Shaping a minibinder against RsfS

Our target is the bacterial ribosomal silencing factor RsfS.

Target sequence: MDSKEKALKTAEFLHDKKAQDIKILELKELTIITDYFVICSAESTTQVKALAEYLQETMQQEGYKLYGIEGFSHAHWVLMDYGDVIVHIFLEETRRYYDLERLWLDAPRIQIEKITSDKSRAVYR

Starting binder: QIILRFKDEDDEEVEKVLEEALAEGADDDDDDVDIFLEDPYFRFLARRIKRIPKEIKDEDELVAVLQILKEDILKFFKHLKEALSR

Structure prediction before any mutation:
Amino acid sequence: MDSKEKALKTAEFLHDKKAQDIKILELKELTIITDYFVICSAESTTQVKALAEYLQETMQQEGYKLYGIEGFSHAHWVLMDYGDVIVHIFLEETRRYYDLERLWLDAPRIQIEKITSDKSRAVYR
Amino acid sequence: QIILRFKDEDDEEVEKVLEEALAEGADDDDDDVDIFLEDPYFRFLARRIKRIPKEIKDEDELVAVLQILKEDILKFFKHLKEALSR
């Protein structure tokens, strides 16, 4: 399985569930910990939990293994470990506070032209 | 302080690297360490350190990999301390 395709798939699912400010950081070549971070924001702890539950369900249906989940109860920062893709679901304020994007400033960002599927490949946006 | 339990001799070396990384990043005041230990990213890194050694049989390669992980842990710990100082 291509880790980039997995990262794009997680971003698509998060977008479908209305996650905000979705970013994909490529850590391949910078660390051995993982290949990609997928980072997004939510407005409330309820939304954080809903995003995490939705992602867990949809990724399980796609056959992806979840190696671990951290922070779900508190839901200010939920980390979902899919191996070569690590998903971070933050409350907006918590994301700005920890600023993982700054920690990995050297990581290339993967362009997310259209998360909403190939149906919208035309330019009318 | 030790956060992870390892199952065999290679796991003990990984624990030492993690302990050294945490000790080097911590002040004498344990408040910063307590916050770090509850951090989802730290818990994730701890799990990775347990998993990675299972695939490495060459001790020289294992040591090199653990040194890279130590650097990543220290990088994150310094970043976290900066965030907590705001």

All structures and outcomes here are computed, with each effect on binding judged from a predicted complex rather than measured.

We begin with Arg43Glu, in the binder's third helix, where the arginine rests against the target's Glu70. The prediction is essentially unchanged, and we keep the starting design as the parent, our best so far. The new glutamate still touches Glu70, despite their like charges, which suggests that a positive charge is dispensable here.

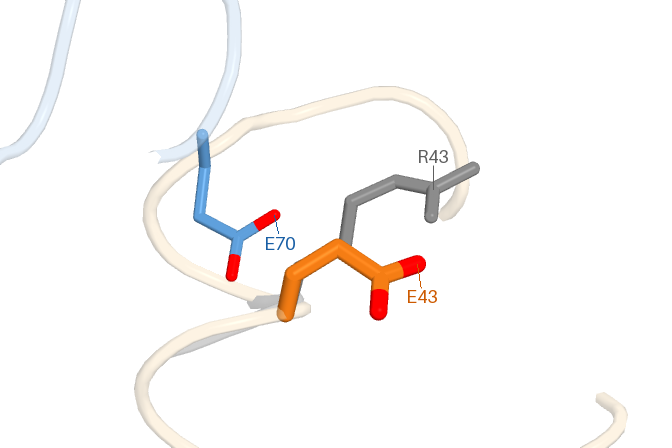
Arg43Glu beside the target's Glu70, with the old side chain in gray, the new one in orange and target residues in blue. Here and below, any dashes link polar atoms that lie close in one sampled model; only those that persist from model to model count as bonds in the text.

Now take Arg43Gln, Leu45Lys, Arg48Tyr and Ile68Ser together. On the target, Arg43 touches Glu70, Leu45 touches Ile33 and Ile68 touches Ile32, while Arg48 makes a salt bridge to Asp81 and hydrogen bonds to the backbone of Ile33 and Gly83. The result is a predicted loss, and the parent stays. The variant has no reliable placement on the target. Giving up Arg48's polar network could explain that, but so could making two hydrophobic contacts polar.

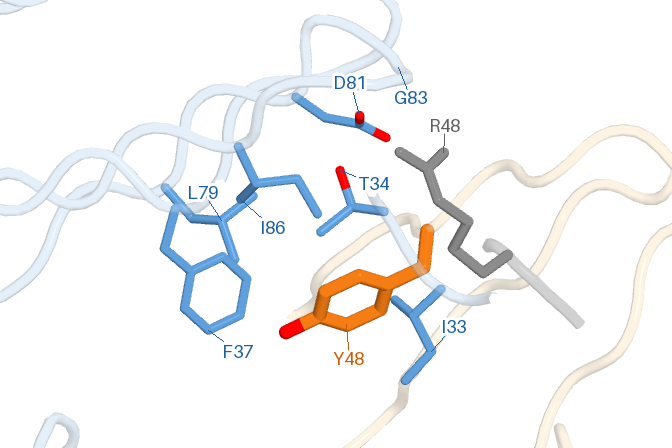
Arg48Tyr among target residues including Ile33, Asp81 and Gly83.

Tyr41His and Phe44Leu change two aromatic residues of the third helix. The tyrosine lies against the target's Phe37, Trp77 and Leu79, and the phenylalanine against its Ile33, Leu79, Asp81 and Ile86. This pair also brings a predicted loss and is dropped. The modelled complex is too uncertain to inspect, but both replacements are smaller and may leave this largely hydrophobic surface poorly covered.

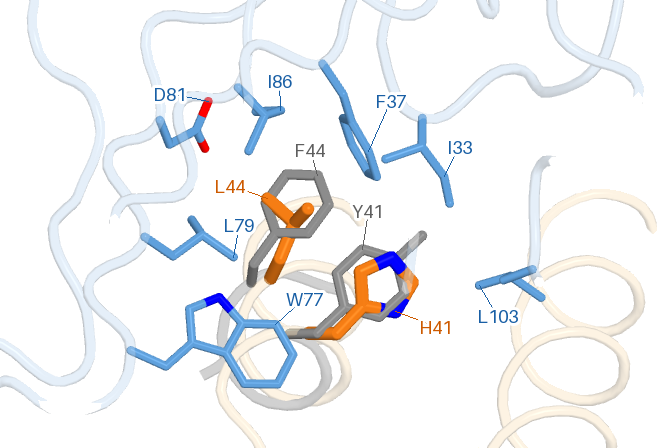
Phe44Leu and Tyr41His near the target's Ile33, Phe37, Trp77 and Leu79.

Next we combine Phe44Tyr, Arg47Met, Arg51Met and Arg86Ile. Phe44 occupies the patch we just saw. Arg47 forms salt bridges with the target's Glu70 and Asp81, Arg51 leans on its Tyr67, and Arg86 hydrogen bonds to the backbone of its Tyr97. We get a predicted loss, so the parent stands. No trustworthy arrangement emerges. Removing positive charge opposite acidic residues is a plausible cause, though the added hydroxyl at position 44 could also contribute.

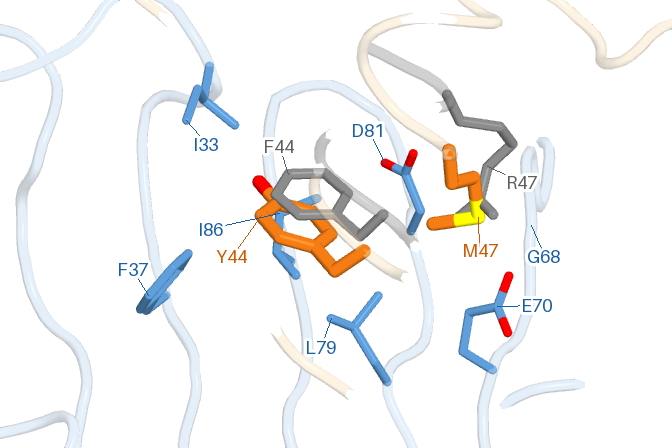
Phe44Tyr and Arg47Met with target residues including Glu70, Leu79 and Asp81.

Asp39Ile alters the loop just before the binder's third helix, where the aspartate touches the target's Trp77. It gives a predicted gain, and this variant becomes the parent. The isoleucine keeps that contact and also reaches the target's Tyr98. A hydrocarbon side chain probably suits these aromatic neighbors better than a carboxylate, which is costly to pull out of water.

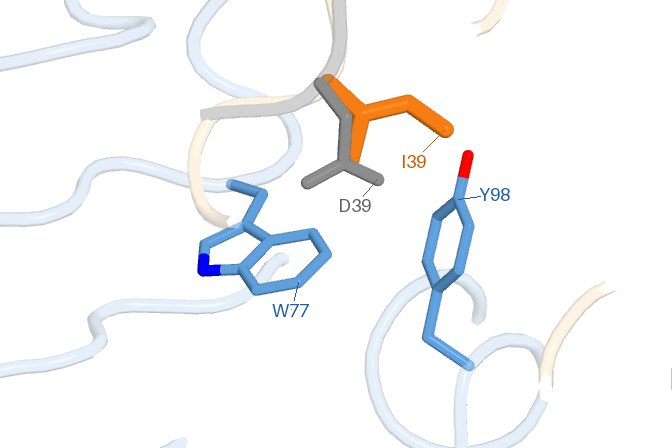
Asp39Ile beside the target's Trp77 and Tyr98.

On that background come Arg48Lys, Ile68Phe, Asp72Thr and His79Thr. Arg48 holds the target's Asp81 and nearby backbone. In the fourth helix, Ile68 touches the target's Ile32, Asp72 hydrogen bonds to its Thr31, and His79 to the backbone of its Tyr98 and Asp99. The set is left behind with a predicted loss. Its position on the target is unresolved. Lysine keeps the charge but lacks arginine's broad array of hydrogen bond donors, and threonine may fall short of histidine's partners; we cannot separate these effects.

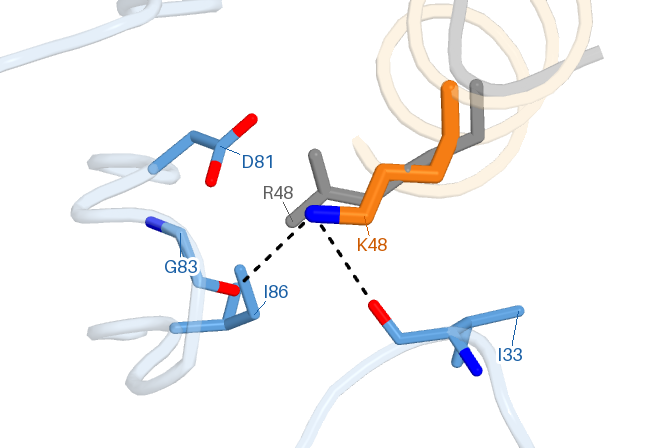
Arg48Lys near the target's Ile33, Asp81, Gly83 and Ile86.

Arg5Gln changes a loop residue near the binder's amino terminus that has no lasting contact with the target. The prediction holds level, and the arginine stays. Glutamine finds no steady partner either, which probably explains the indifference.

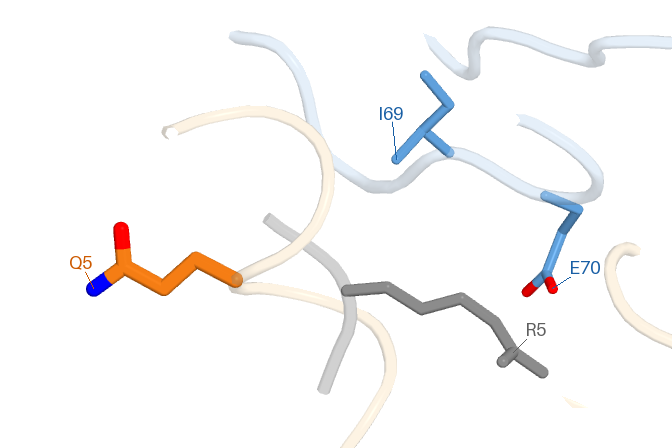
Arg5Gln, with the target's Ile69 and Glu70.

Now we try Phe44Trp alone, at the site bordered by the target's Ile33, Leu79, Asp81 and Ile86. A predicted gain makes this the new parent. Tryptophan retains those neighbors, extends to the target's Thr34 and Phe37, and hydrogen bonds to its Asp81. Elsewhere, the backbone of the binder's Ile3 picks up a hydrogen bond to the target's Gln56. The indole seems well matched to a hydrophobic patch with an acidic edge, offering both a broad ring and an NH donor.

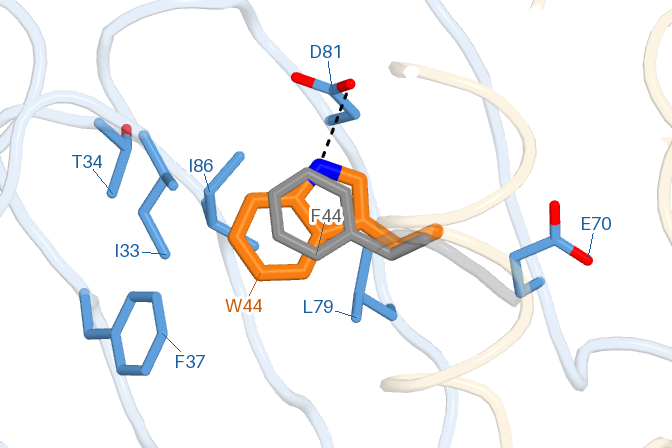
Phe44Trp among target residues including Ile33, Thr34, Phe37 and Asp81.

Ile39Trp puts the same side chain in the binder's loop, where isoleucine sits against the target's Trp77. Here the predicted loss is large, and we keep isoleucine. The binder no longer settles convincingly on the target. Since isoleucine improved on aspartate, the likely trouble is bulk: this spot may welcome a hydrophobic group yet have no room for an indole.

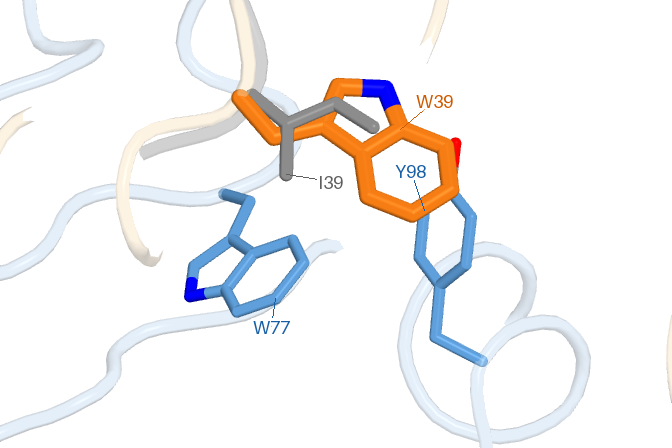
Ile39Trp next to the target's Trp77 and Tyr98.

Consider Arg5Asp with Ala83Ile, the latter near the end of the fourth helix. Neither original residue touches the target consistently. Together they yield a predicted gain, and both enter the parent. Asp5 remains unengaged, whereas Ile83 meets the target's Tyr97 and Tyr98. A longer hydrophobic side chain reaching those rings is the likelier explanation, although neither swap is tested alone.

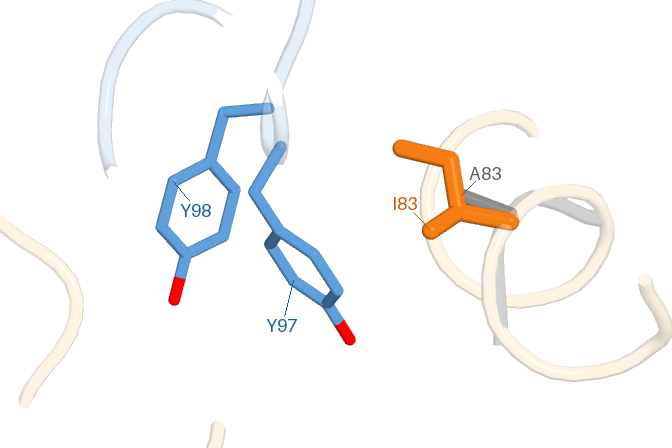
Ala83Ile beside the target's Tyr97 and Tyr98.

Asp30Glu lengthens an acidic side chain in a binder loop with no regular target contact. It makes no appreciable difference to the prediction and is not adopted. The glutamate keeps the same charge and is just as unengaged.

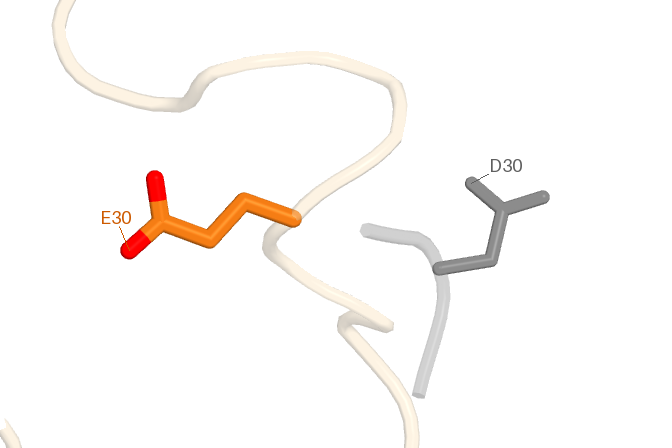
Asp30Glu, with the old binder overlaid on the new pose and no target residue near enough to draw.

We turn to Arg48Asn and Lys75Val. The arginine still links the target's Asp81 with the backbone of its Ile33 and Gly83, and the lysine lies along its Leu103 and Trp104. A large predicted loss follows, leaving the parent in place. Asn48 only grazes the target's Asp81, and Val75 hardly reaches its Leu103. Both replacements seem too short, and asparagine also gives up the salt bridge.

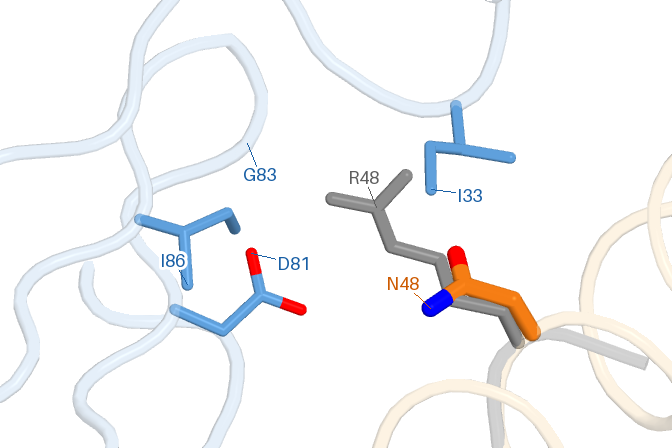
Arg48Asn with the target's Ile33, Asp81, Gly83 and Ile86.

The next pair is Ile3Tyr and Arg43His. In this parent, Ile3 nestles against the target's Glu53, Gln56, Ile69 and Phe72, and Arg43 forms a salt bridge with its Glu70. The variant suffers a large predicted loss and is set aside. Tyr3 retains only the target's Ile69 and Phe72, while His43 touches Glu70 without the bridge. Because position 43 tolerated even glutamate earlier, suspicion falls more on a poorly fitting tyrosine, though that remains an inference.

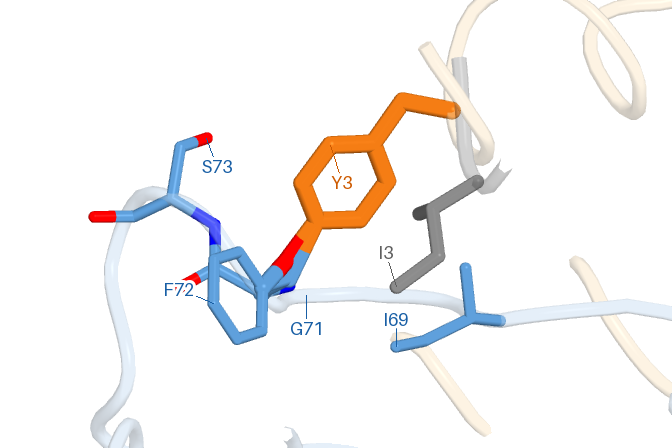
Ile3Tyr near the target's Ile69, Gly71, Phe72 and Ser73, with the old binder overlaid on the new pose.

Now come Asp8Lys, Trp44Phe, Asp72Leu and Phe76Asp. Asp8 has no stable partner, Trp44 covers the patch around the target's Asp81, and Asp72 meets its Thr31 and Ile33. Phe76 sits against the target's Trp77, Leu100 and Leu103. The predicted loss is again large, and none is kept. Lys8 stays unengaged, and Leu72 trades the hydrogen bond for contact with the target's Trp104. Phe44 surrenders tryptophan's extra reach and hydrogen bond, while Asp76 keeps only the target's Leu103. Undoing an earlier gain and putting a charge on a hydrophobic surface probably both hurt.

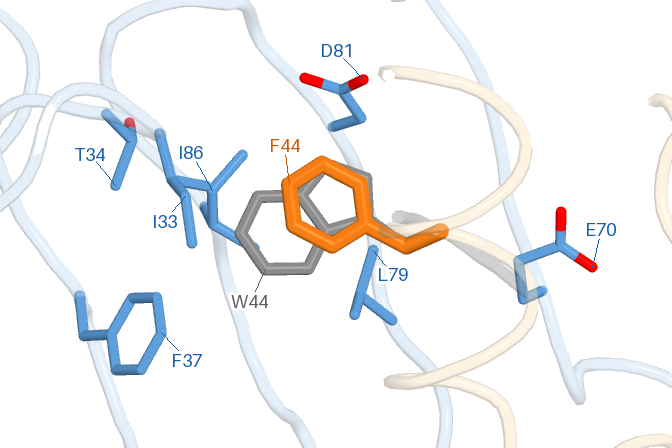
Trp44Phe among target residues including Thr34, Phe37, Leu79 and Asp81.

Asp72Val changes just one of those positions, replacing the residue that hydrogen bonds to the target's Thr31 and touches its Ile33. Predicted binding is about the same, so aspartate remains. Valine keeps the Ile33 contact without the hydrogen bond. That bond may matter little, or a more hydrophobic contact may compensate for it.

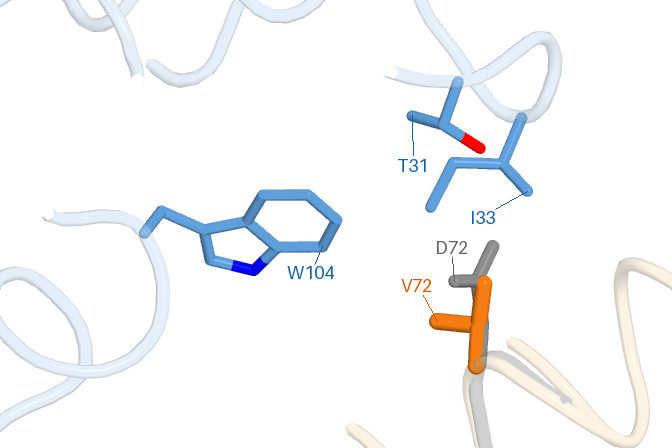
Asp72Val near the target's Thr31, Ile33 and Trp104.

Then we have Glu15Leu and Gly25Ala in the first helix, Arg43Leu in the third and Ala64Val in the fourth. Only Arg43 steadily engages the target, through its salt bridge to Glu70. The combination earns a predicted gain and is carried forward whole. Leu43 still lies against the target's Glu70, and the other new residues stay off the interface. The contacts do not explain the gain. Alanine favors a helix more than glycine does, so the binder's own fold may benefit, but no single swap can take the credit.

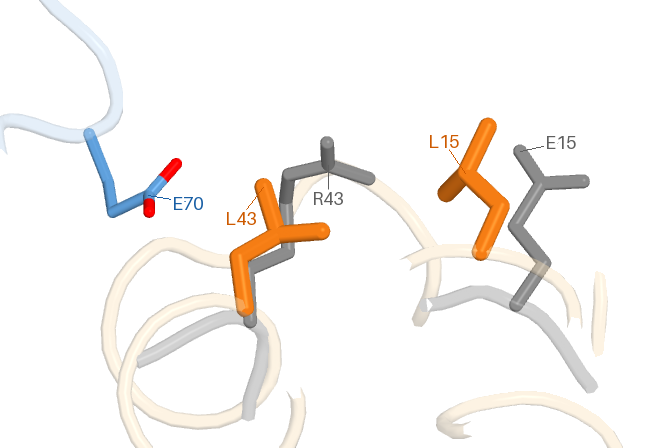
Arg43Leu and Glu15Leu, shown with the target's Glu70.

From this parent we make Ile39Leu, Leu43Asn, Trp44Tyr and Ile83Met. On the target, Ile39 touches Trp77, Leu43 touches Glu70, Trp44 hydrogen bonds to Asp81 within its hydrophobic patch, and Ile83 rests on Tyr97 and Tyr98. The outcome is a large predicted loss, and the parent is retained. Leu39 and Asn43 keep their predecessors' partners, with Leu39 adding the target's Tyr98. Tyr44 loses the target's Phe37 and hydrogen bonds to the backbone of Ile33 instead of to Asp81, while Met83 only brushes the target's tyrosines. The binder's Ile3 and Phe6 also lose contacts. Poorer fit at positions 44 and 83 is a reasonable reading, though the swaps are confounded.

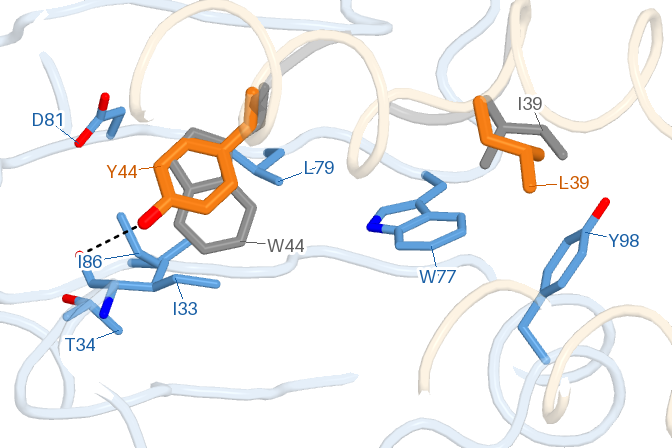
Trp44Tyr and Ile39Leu with target residues including Ile33, Trp77, Asp81 and Tyr98.

The best design overall is therefore that parent, carrying Arg5Asp, Glu15Leu, Gly25Ala, Asp39Ile, Arg43Leu, Phe44Trp, Ala64Val and Ala83Ile. It shows a large predicted gain over the start, with a confidently modelled interface.

Final binder: QIILDFKDEDDEEVLKVLEEALAEAADDDDDDVDIFLEIPYFLWLARRIKRIPKEIKDEDELVVVLQILKEDILKFFKHLKEILSR

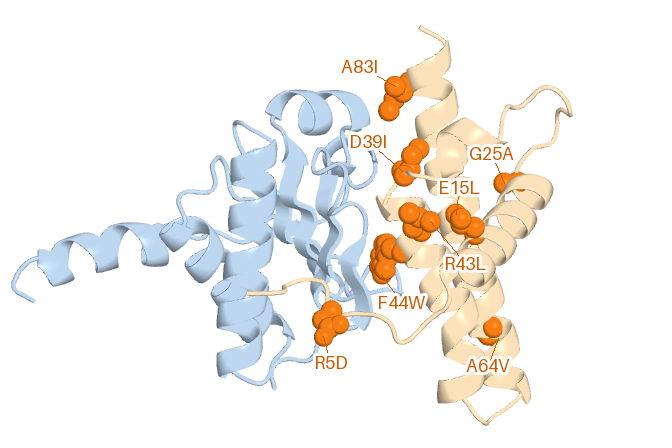
The whole final complex, with the target in pale blue, the binder in pale orange and side chains that differ from the start as orange spheres.

So what does RsfS want from a binder? The predictions favor hydrophobic coverage by the third and fourth helices, edged with polar contacts. The clearest preferences, each from a single swap, are tryptophan at binder position 44, covering the target's Ile33, Phe37, Leu79 and Ile86 while bonding to Asp81, and a compact hydrophobic residue at 39, against the target's Trp77.

The evidence elsewhere comes from combined swaps. It favors keeping the binder's aromatic Tyr41 and Phe76 around the target's Trp77, Ile83 against the target's Tyr97 and Tyr98, and Ile3 beside the target's Gln56. It also favors the binder's Arg47 and Arg48 opposite the target's Glu70 and Asp81, Lys75 along the target's Leu103, and His79 within reach of the target's backbone. Binder positions 5, 30, 43 and 72 each tolerate at least some change.

The predictions argue against a bulky ring at binder position 39 and, less directly, at 3. They also discourage shrinking the interface aromatics, replacing Arg48, or setting a charge against the target's hydrophobic surface.